Reading a minibinder's interface with LolA

The surface covered here is a mostly hydrophobic patch of strands, bordered by helices and loops, on the outer membrane lipoprotein carrier protein LolA from Bacteroidota. The binder is a helical protein of 83 residues. None of these binders has been made or assayed, so every structure and every effect on binding is a prediction.

Target sequence: MNIFYLFIGTYISVAYIYPAENRSLADLTLPESPGHTTAAIHADTSKWTADFLELQKAITTGNKSALKSFIDFPIKNKGNEIWYIADSRLVMEIDPKEIKPFTEADYDKYFSSIFAMDLRKTFEKLDAEEFFRTGKSTGPEIEVVKGSKSKLKAIYDKGRKKITLSLFSTGKDFSAYAIMYEFDIMPDQKIKFRQVYLSE

Starting binder: MSLYEAVKNAENSEDGPELMAEASRYTPALFFYYRSALQTPKGAEAAEKAGEIIKEFAKSPLSLEKLKEAVEKIVDLLEEVRK

Predicted complex (target, then binder):
């Protein structure tokens, strides 16, 4: 018996609410990217690639102050899902939608929970040059803690001007899961963190 | 027990709809508790003990009250290892 049965509730909810035949829900291996593959566009003089390297450095080194420059506070979205990661005990008592938007003070308090070691170690190994060239890159699988392995995939969506970091984790006793970190590329070519959530 | 069988057991339980709704509410939080605990030196031991609690919960019959009891035990276990 393993922790896998803890996720019976997640599976039951998906089957009850979303009885769709969706390959990405049944298989957490990466789906095929949409193929807008004019590769040279991402490799030119775009300032967002330089800003991405600064983001990678800030996260990898745990530089709380530097990473703050990539965030517009408060962080607010419809589900307010950042609170699941920031304060798991609080969301056991209060629906995240009823919690106030995530502020700079909350960031100062919860930085280590949101941008934890599994993200930092996997992002350190991500090949940014491959990402800029192809619009995607998948880093190596790393054992952050004994019995748990994680890898990071970066995807650039040119049409939406979004970067998604997908932090995949697997363990001996549970199925794979992903934590999704989403960023917007702004008109001035600056990258802004927008949300983080669990993808099943 | 397969995942399909576990879903069938939940559908046939006395508290079926409420059980599914409550489970979906608790699962993300427990998942992040588990993730947090795994990043500690004692995380593997805690995960094994959490698995035993789930195994005992799954013996039947399933109920909302048993779910809440299992969740609370797991949270206490994982919180101890996290700090």
């Amino acid at each position: 018996m393993n922790i896998f049965y803890l996720f019976i509730g997640t599976y039951i909810s998906v089957a009850y609410i979303y009885p769709a035949e969706n390959r990405s829900l049944a298989d957490l291996t990466l789906p095929e990217s949409p193929g807008h593959t004019t590769a040279a566009i991402h490799a030119d003089t775009s300032k967002w690639t330089a800003d991405f390297l600064e983001l990678q450095k800030a996260i990898t080194t745990g530089n709380k102050s530097a990473l703050k420059s990539f965030i517009d506070f408060p962080i607010k979205n419809k589900g307010n899902e950042i609170w699941y990661i920031a304060d798991s005990r609080l969301v056991m008592e209060i629906d995240p939608k009823e919690i106030k938007p995530f502020t700079e003070a909350d960031y100062d308090k919860y930085f280590s929970s949101i941008f934890a070691m599994d993200l930092r170690k996997t992002f350190e190994k991500l090949d940014a040059e491959e990402f800029f060239r192809t619009g995607k890159s998948t880093g190596p699988e790393i054992e952050v803690v004994k019995g748990s392995k994680s890898k990071l995939k970066a995807i650039y969506d040119k049409g939406r001007k979004k970067i998604t970091l997908s932090l995949f984790s697997t363990g001996k006793d549970f199925s794979a899961y992903a934590i999704m970190y989403e960023f917007d590329i702004m008109p001035d070519q600056k990258i802004k963190f927008r949300q983080v959530y669990l993808s099943e | 027990m397969s995942l399909y069988e576990a879903v069938k057991n939940a559908e046939n339980s006395e508290d079926g709809p409420e059980l599914m709704a409550e489970a979906s509410r608790y699962t993300p939080a427990l998942f992040f508790y588990y993730r947090s605990a795994l990043q500690t030196p004692k995380g593997a031991e805690a995960a094994e003990k959490a698995g035993e609690i789930i195994k005992e919960f799954a013996k039947s019959p399933l109920s909302l009250e048993k779910l809440k009891e299992a969740v609370e035990k797991i949270v206490d276990l994982l919180e101890e290892v996290r700090k």

The binder's second helix makes most of the starting contacts. Its F31 and F32 lie against target L198 and nearby hydrophobic residues, its Y33 meets the target helix bearing S88, R89 and M92, and its R35 pairs with target D118. Replacements are always in the binder, and each design is compared with the parent sequence, the best one so far.

What comes of Y to K at position 33 with I to F at position 54? The design is a predicted loss, with no reliable binding pose. Y33 lay against target S88, R89 and M92, while I54 had no stable contact. Lysine removes the ring and may put a positive charge beside R89, a plausible but unisolated cause.

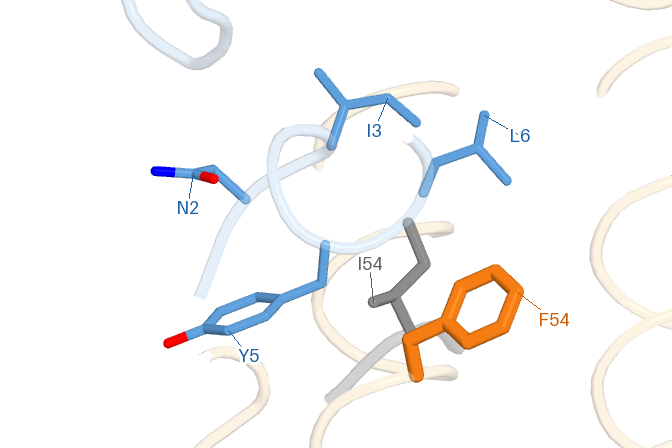
I to F at position 54, overlaid on the parent's pose near target I3, Y5 and L6, with the old side chain gray, the new one orange and target residues blue. Here and below, any dashes link polar atoms that lie close in one sampled model; some don't hold up in repeat predictions, and the text doesn't count them.

How does T to N at position 27 fare alongside E to Q at position 79? It is inferior by the score, and the model cannot place it confidently. T27 rested on target F7, and E79 grazed target R89. Losing a methyl group at one site or a complementary charge at the other could be responsible.

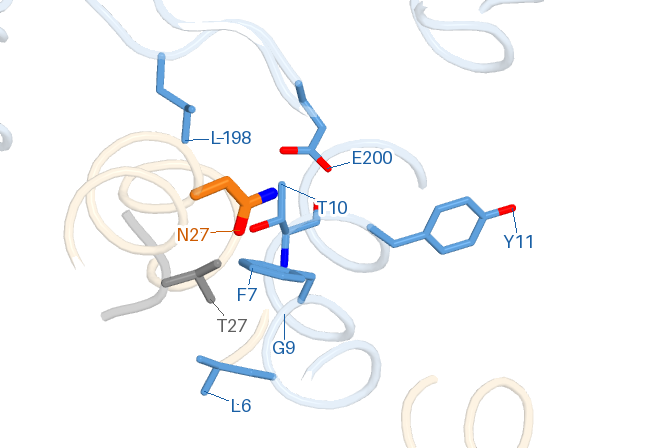
T to N at position 27, overlaid on the parent's pose near target F7, L198 and E200.

What about L to A at position 3 and V to A at position 7? Predicted binding is essentially unchanged, and the parent sequence stays. The pose shifts, position 3 trades target I8 for Y11, and A7 reaches target I12 and S13. These contacts near the start of the target chain seem interchangeable.

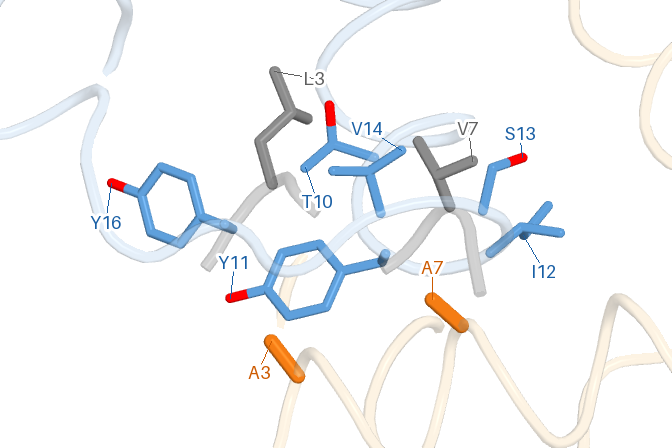
L to A at position 3 and V to A at position 7, near target Y11, I12 and S13, with the old binder overlaid on the new pose.

What follows from M to K at position 20 with T to S at position 27? The result is a predicted gain, and it becomes the parent sequence. Neither new residue holds a stable contact, and position 27 leaves target F7. The binder shifts so that its A44 meets target V145, but the contacts do little to explain the gain.

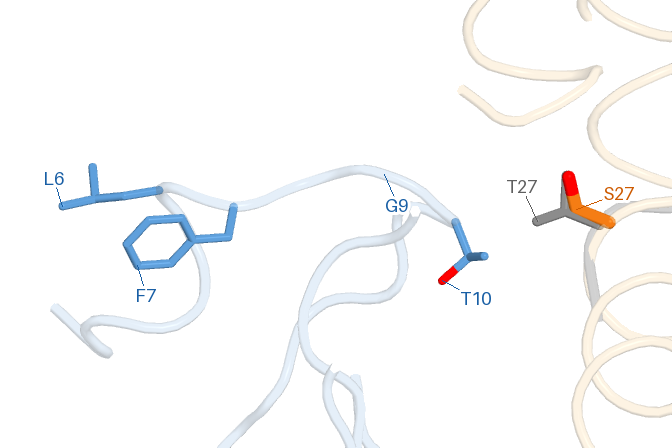
T to S at position 27, near target L6, F7 and T10.

How do Q to E at position 39 and E to Q at position 72 compare? Together they are inferior by the score. Q39 hydrogen-bonded to target D118 and to the backbone of M117 and D118. Glutamate loses those bonds and brings a negative charge close to D118, which probably repels it. Position 72 has no stable contact either way.

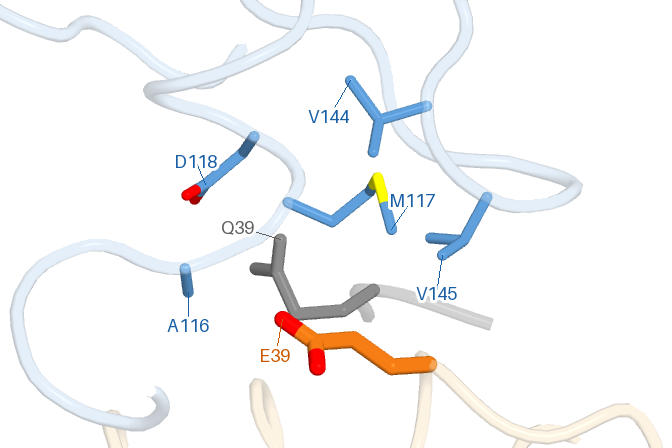
Q to E at position 39, near target M117, D118 and V145.

What happens with F to A at position 32 and Y to I at position 33? A large predicted loss follows, with no dependable pose. F32 nestled among target Y84, I85, I179 and L198, a space alanine is too small to fill. Isoleucine also removes the ring beside target R89 and M92, so both replacements may contribute.

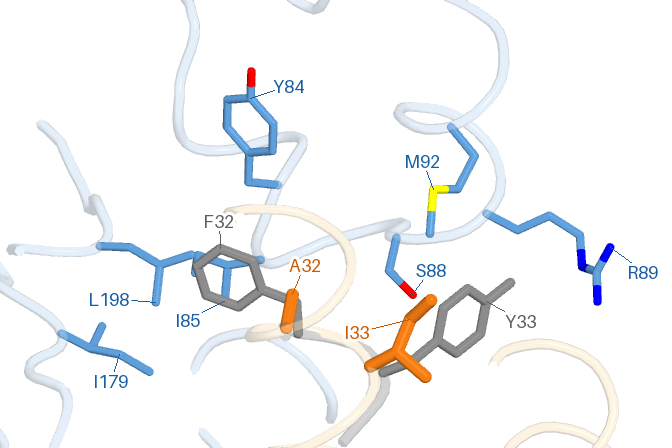
F to A at position 32 and Y to I at position 33, near target Y84, I85, R89, M92 and L198.

And A to I at position 29 with R to M at position 82? This design is far superior by the score and takes over as the parent sequence. A29 touched target S88 and M92, whereas isoleucine spans Y84, V91 and M92, a hydrophobic cluster that should suit a larger branched side chain. Position 82 gives up a hydrogen bond to target S113. In the shifted pose, binder F31 reaches target F174 and binder S27 bonds to target Y177. The new packing is a likely reason, though the replacements are not separated.

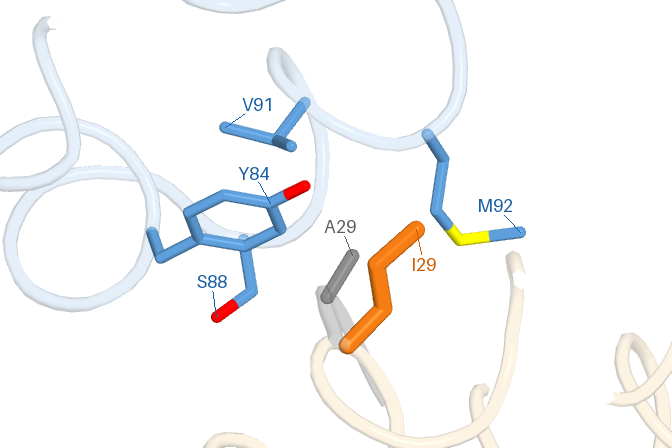
A to I at position 29, near target Y84, S88, V91 and M92.

Where do R to S at position 25 and F to Y at position 31 lead? They bring a large predicted loss. Serine drops the hydrogen bond from R25 to the backbone of target M92. Tyrosine keeps the contacts of F31 with target F174, Y177, I179 and L198 and adds S169, but its hydroxyl may be costly to bury there.

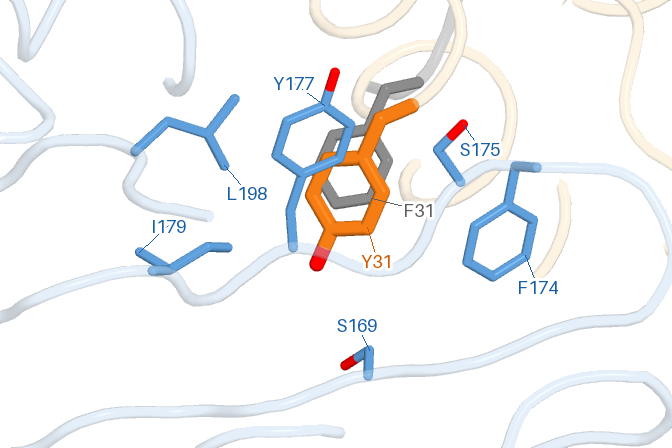
F to Y at position 31, near target S169, F174, Y177, I179 and L198.

What is the effect of P to H at position 28, Y to Q at position 33 and E to Y at position 72? The design is far inferior by the score, and its placement is uncertain. P28 sat against target Y84 and Y177, Y33 covered target S88 and M92, and E72 formed a salt bridge with target R89. With all three altered, no single cause stands out.

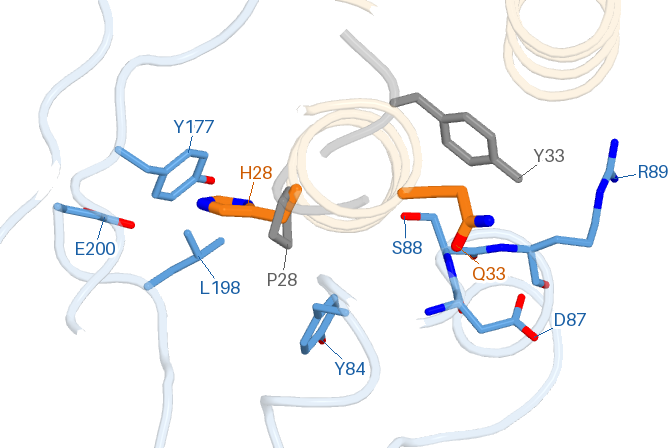
Y to Q at position 33 and P to H at position 28, overlaid on the parent's pose near target Y84, S88, R89 and Y177.

What if F to Q at position 31 accompanies R to E at position 35? The predicted loss is large, and no convincing pose emerges. Glutamine puts a polar amide where F31 occupied a hydrophobic site. R35 formed a salt bridge with target D118 and bonded to the backbone of target S113, so glutamate would likely turn attraction into repulsion.

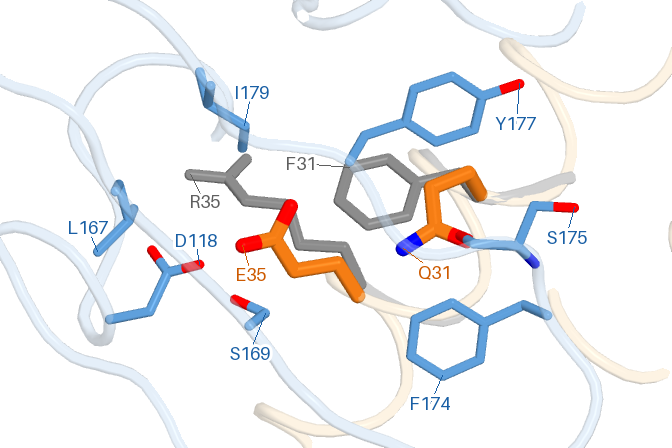
R to E at position 35 and F to Q at position 31, overlaid on the parent's pose near target D118, F174, Y177 and I179.

How does a design do with R to M at position 35, I to G at position 54 and E to Q at position 79? It is much inferior by the score, without a trustworthy pose. Methionine cannot pair with target D118, and glutamine cannot keep the salt bridge from E79 to target R89. Glycine removes a side chain that touched target D173 and may also loosen the binder's third helix.

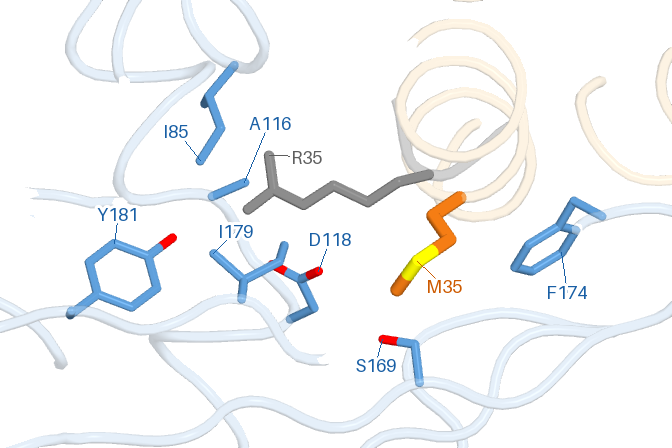
R to M at position 35, overlaid on the parent's pose near target D118, I179 and Y181.

What results from S to A at position 27, I to A at position 29 and V to A at position 75? The outcome is a large predicted loss. Position 27 loses hydrogen bonds to target S175 and Y177, and position 29 retreats from target Y84 and V91. A75 still touches target M92, but the pose shifts. This fits a role for bulk at position 29 without proving it.

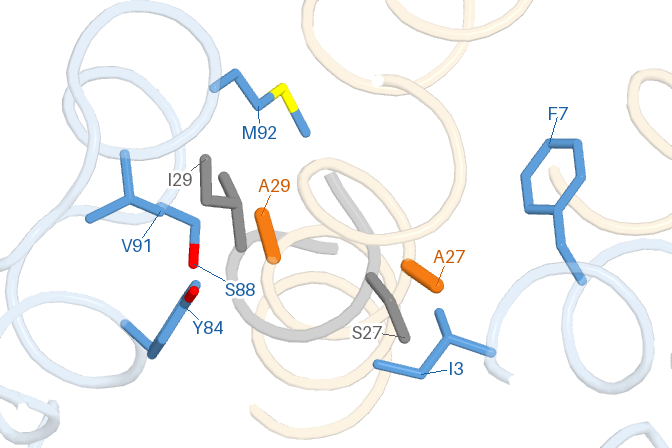
I to A at position 29 and S to A at position 27, near target Y84, V91 and M92, with the old binder overlaid on the new pose.

What do F to M at position 32, Y to W at position 33 and A to P at position 44 produce? The design is superior by the score, and all three replacements enter the parent sequence. Methionine leaves target Y84 but keeps I85, I179 and L198, suggesting that a flexible hydrophobic chain can serve here. Tryptophan trades a hydrogen bond to the backbone of target R89 for packing on that residue, while retaining S88 and M92. Position 44 moves from target K146 to V145 and G147. Any of the three could drive the improvement.

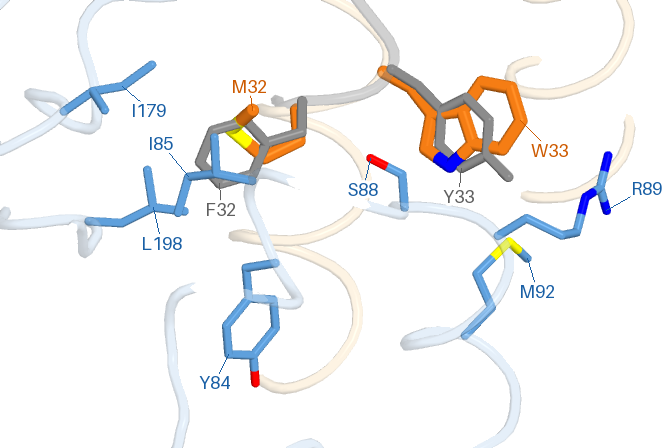
F to M at position 32 and Y to W at position 33, near target I85, S88, R89, M92 and L198.

What about P to N at position 61 and L to P at position 62? They give a predicted loss, although neither loop position has a stable target contact. The pose shifts, separating binder S27 and P28 from target Y177 and binder R25 from target M92. An indirect effect through the loop's shape is possible.

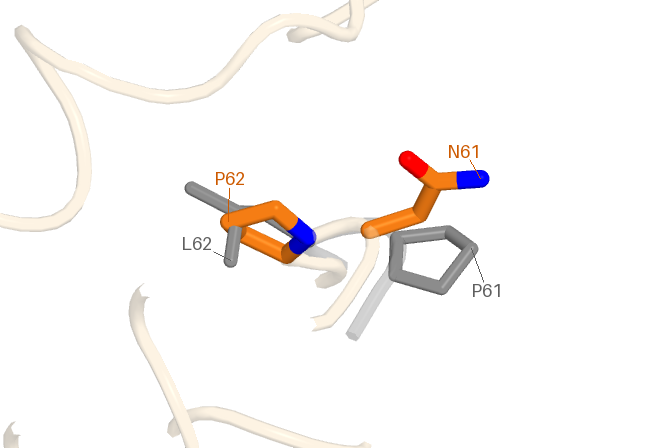
P to N at position 61 and L to P at position 62, with the old binder overlaid on the new pose.

How does A to V at position 47 combine with L to P at position 62? The design is level with the parent sequence by the score and is not kept. Valine makes fuller contact with target F174, while P62 stays clear of the target. Either both matter little or their effects cancel.

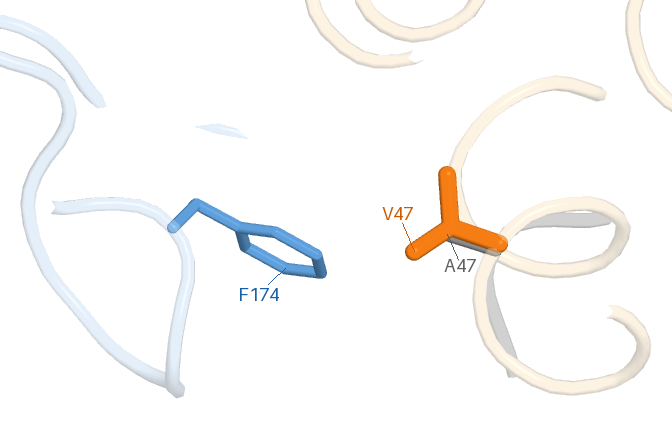
A to V at position 47, beside target F174.

What follows from P to K at position 28 with W to Y at position 33? The design shows a large predicted loss. Lysine retains target Y84 and Y177 and adds L198 and a salt bridge to target E81, but tyrosine holds only S88, losing R89 and M92. The smaller ring, or a charge in hydrophobic surroundings, may outweigh the new pairing.

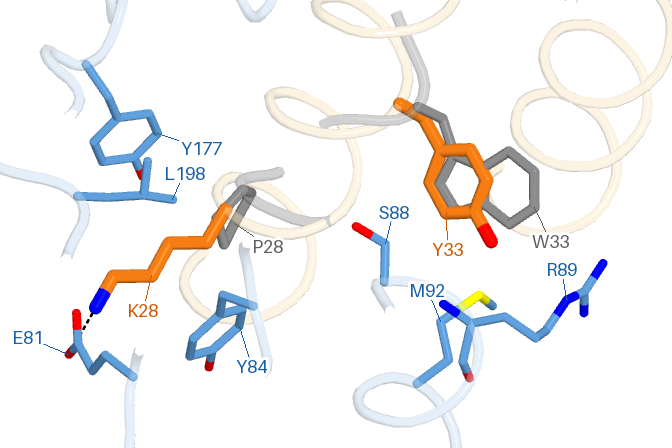
P to K at position 28 and W to Y at position 33, near target E81, Y84, S88, R89 and M92.

How do R to H at position 35 and E to F at position 72 fare? The pair is inferior by the score. Histidine, shorter and mostly neutral, hydrogen-bonds to target D118 but loses the salt bridge and the bonds to target S113 and Y181. The added packing of F72 on target M92 apparently does not compensate.

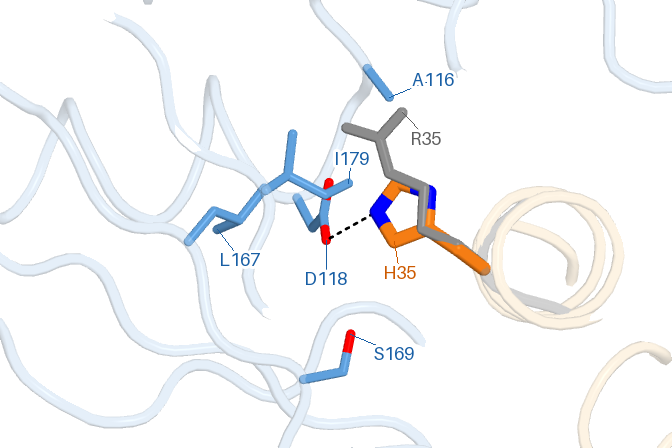
R to H at position 35, near target D118, L167 and I179, with the old binder overlaid on the new pose.

And Y to M at position 26 with F to L at position 31? This is a predicted loss. Methionine sits more closely on target M92, but leucine gives up target I179 and touches E200, while binder S27 and P28 lose target Y177. Leucine may fill this site less well than a flat ring.

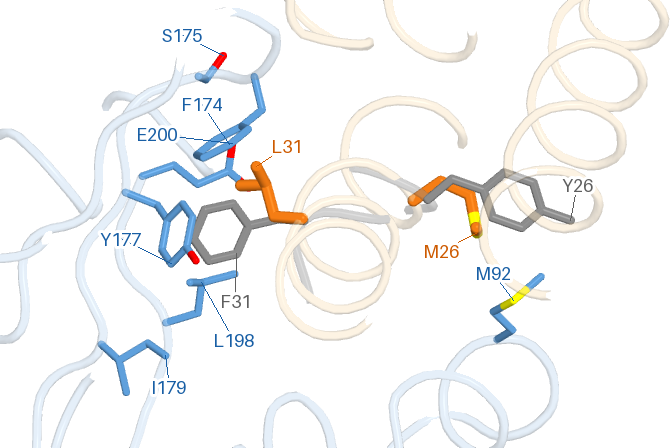
F to L at position 31 and Y to M at position 26, near target M92, F174, Y177, I179 and L198.

The best design overall carries K20, S27, I29, M32, W33, P44 and M82. It is far superior to the starting binder by the score, and its interface is modelled with confidence.

Final binder: MSLYEAVKNAENSEDGPELKAEASRYSPILFMWYRSALQTPKGPEAAEKAGEIIKEFAKSPLSLEKLKEAVEKIVDLLEEVMK

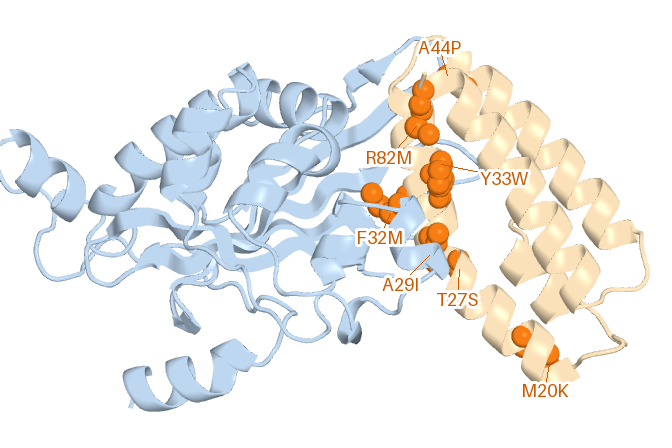
The final complex, with the target pale blue, the binder pale orange and the side chains that differ from the start as orange spheres.

The predictions favor a binder whose second helix presents a broad hydrophobic face, though each preference is inferred from combined replacements. Position 31 suits phenylalanine against target F174, Y177, I179 and L198. Position 32 needs hydrophobic bulk, such as methionine, against target I85, I179 and L198. Isoleucine at 29 and a large aromatic ring at 33, tryptophan in the best design, cover the target helix from Y84 to M92, with proline at 28 beside target Y84 and Y177.

Around that face, the predictions favor arginine at 35 and neutral glutamine at 39 for target D118, glutamate at 79 for target R89, and hydrogen bonds from binder R25 and S27 to target M92 and Y177. They argue against acidic side chains near D118, polar groups at 31, alanine at 29 or 32, and nonaromatic residues at 33. An added contact is no assurance of a predicted gain when these interactions are given up for it.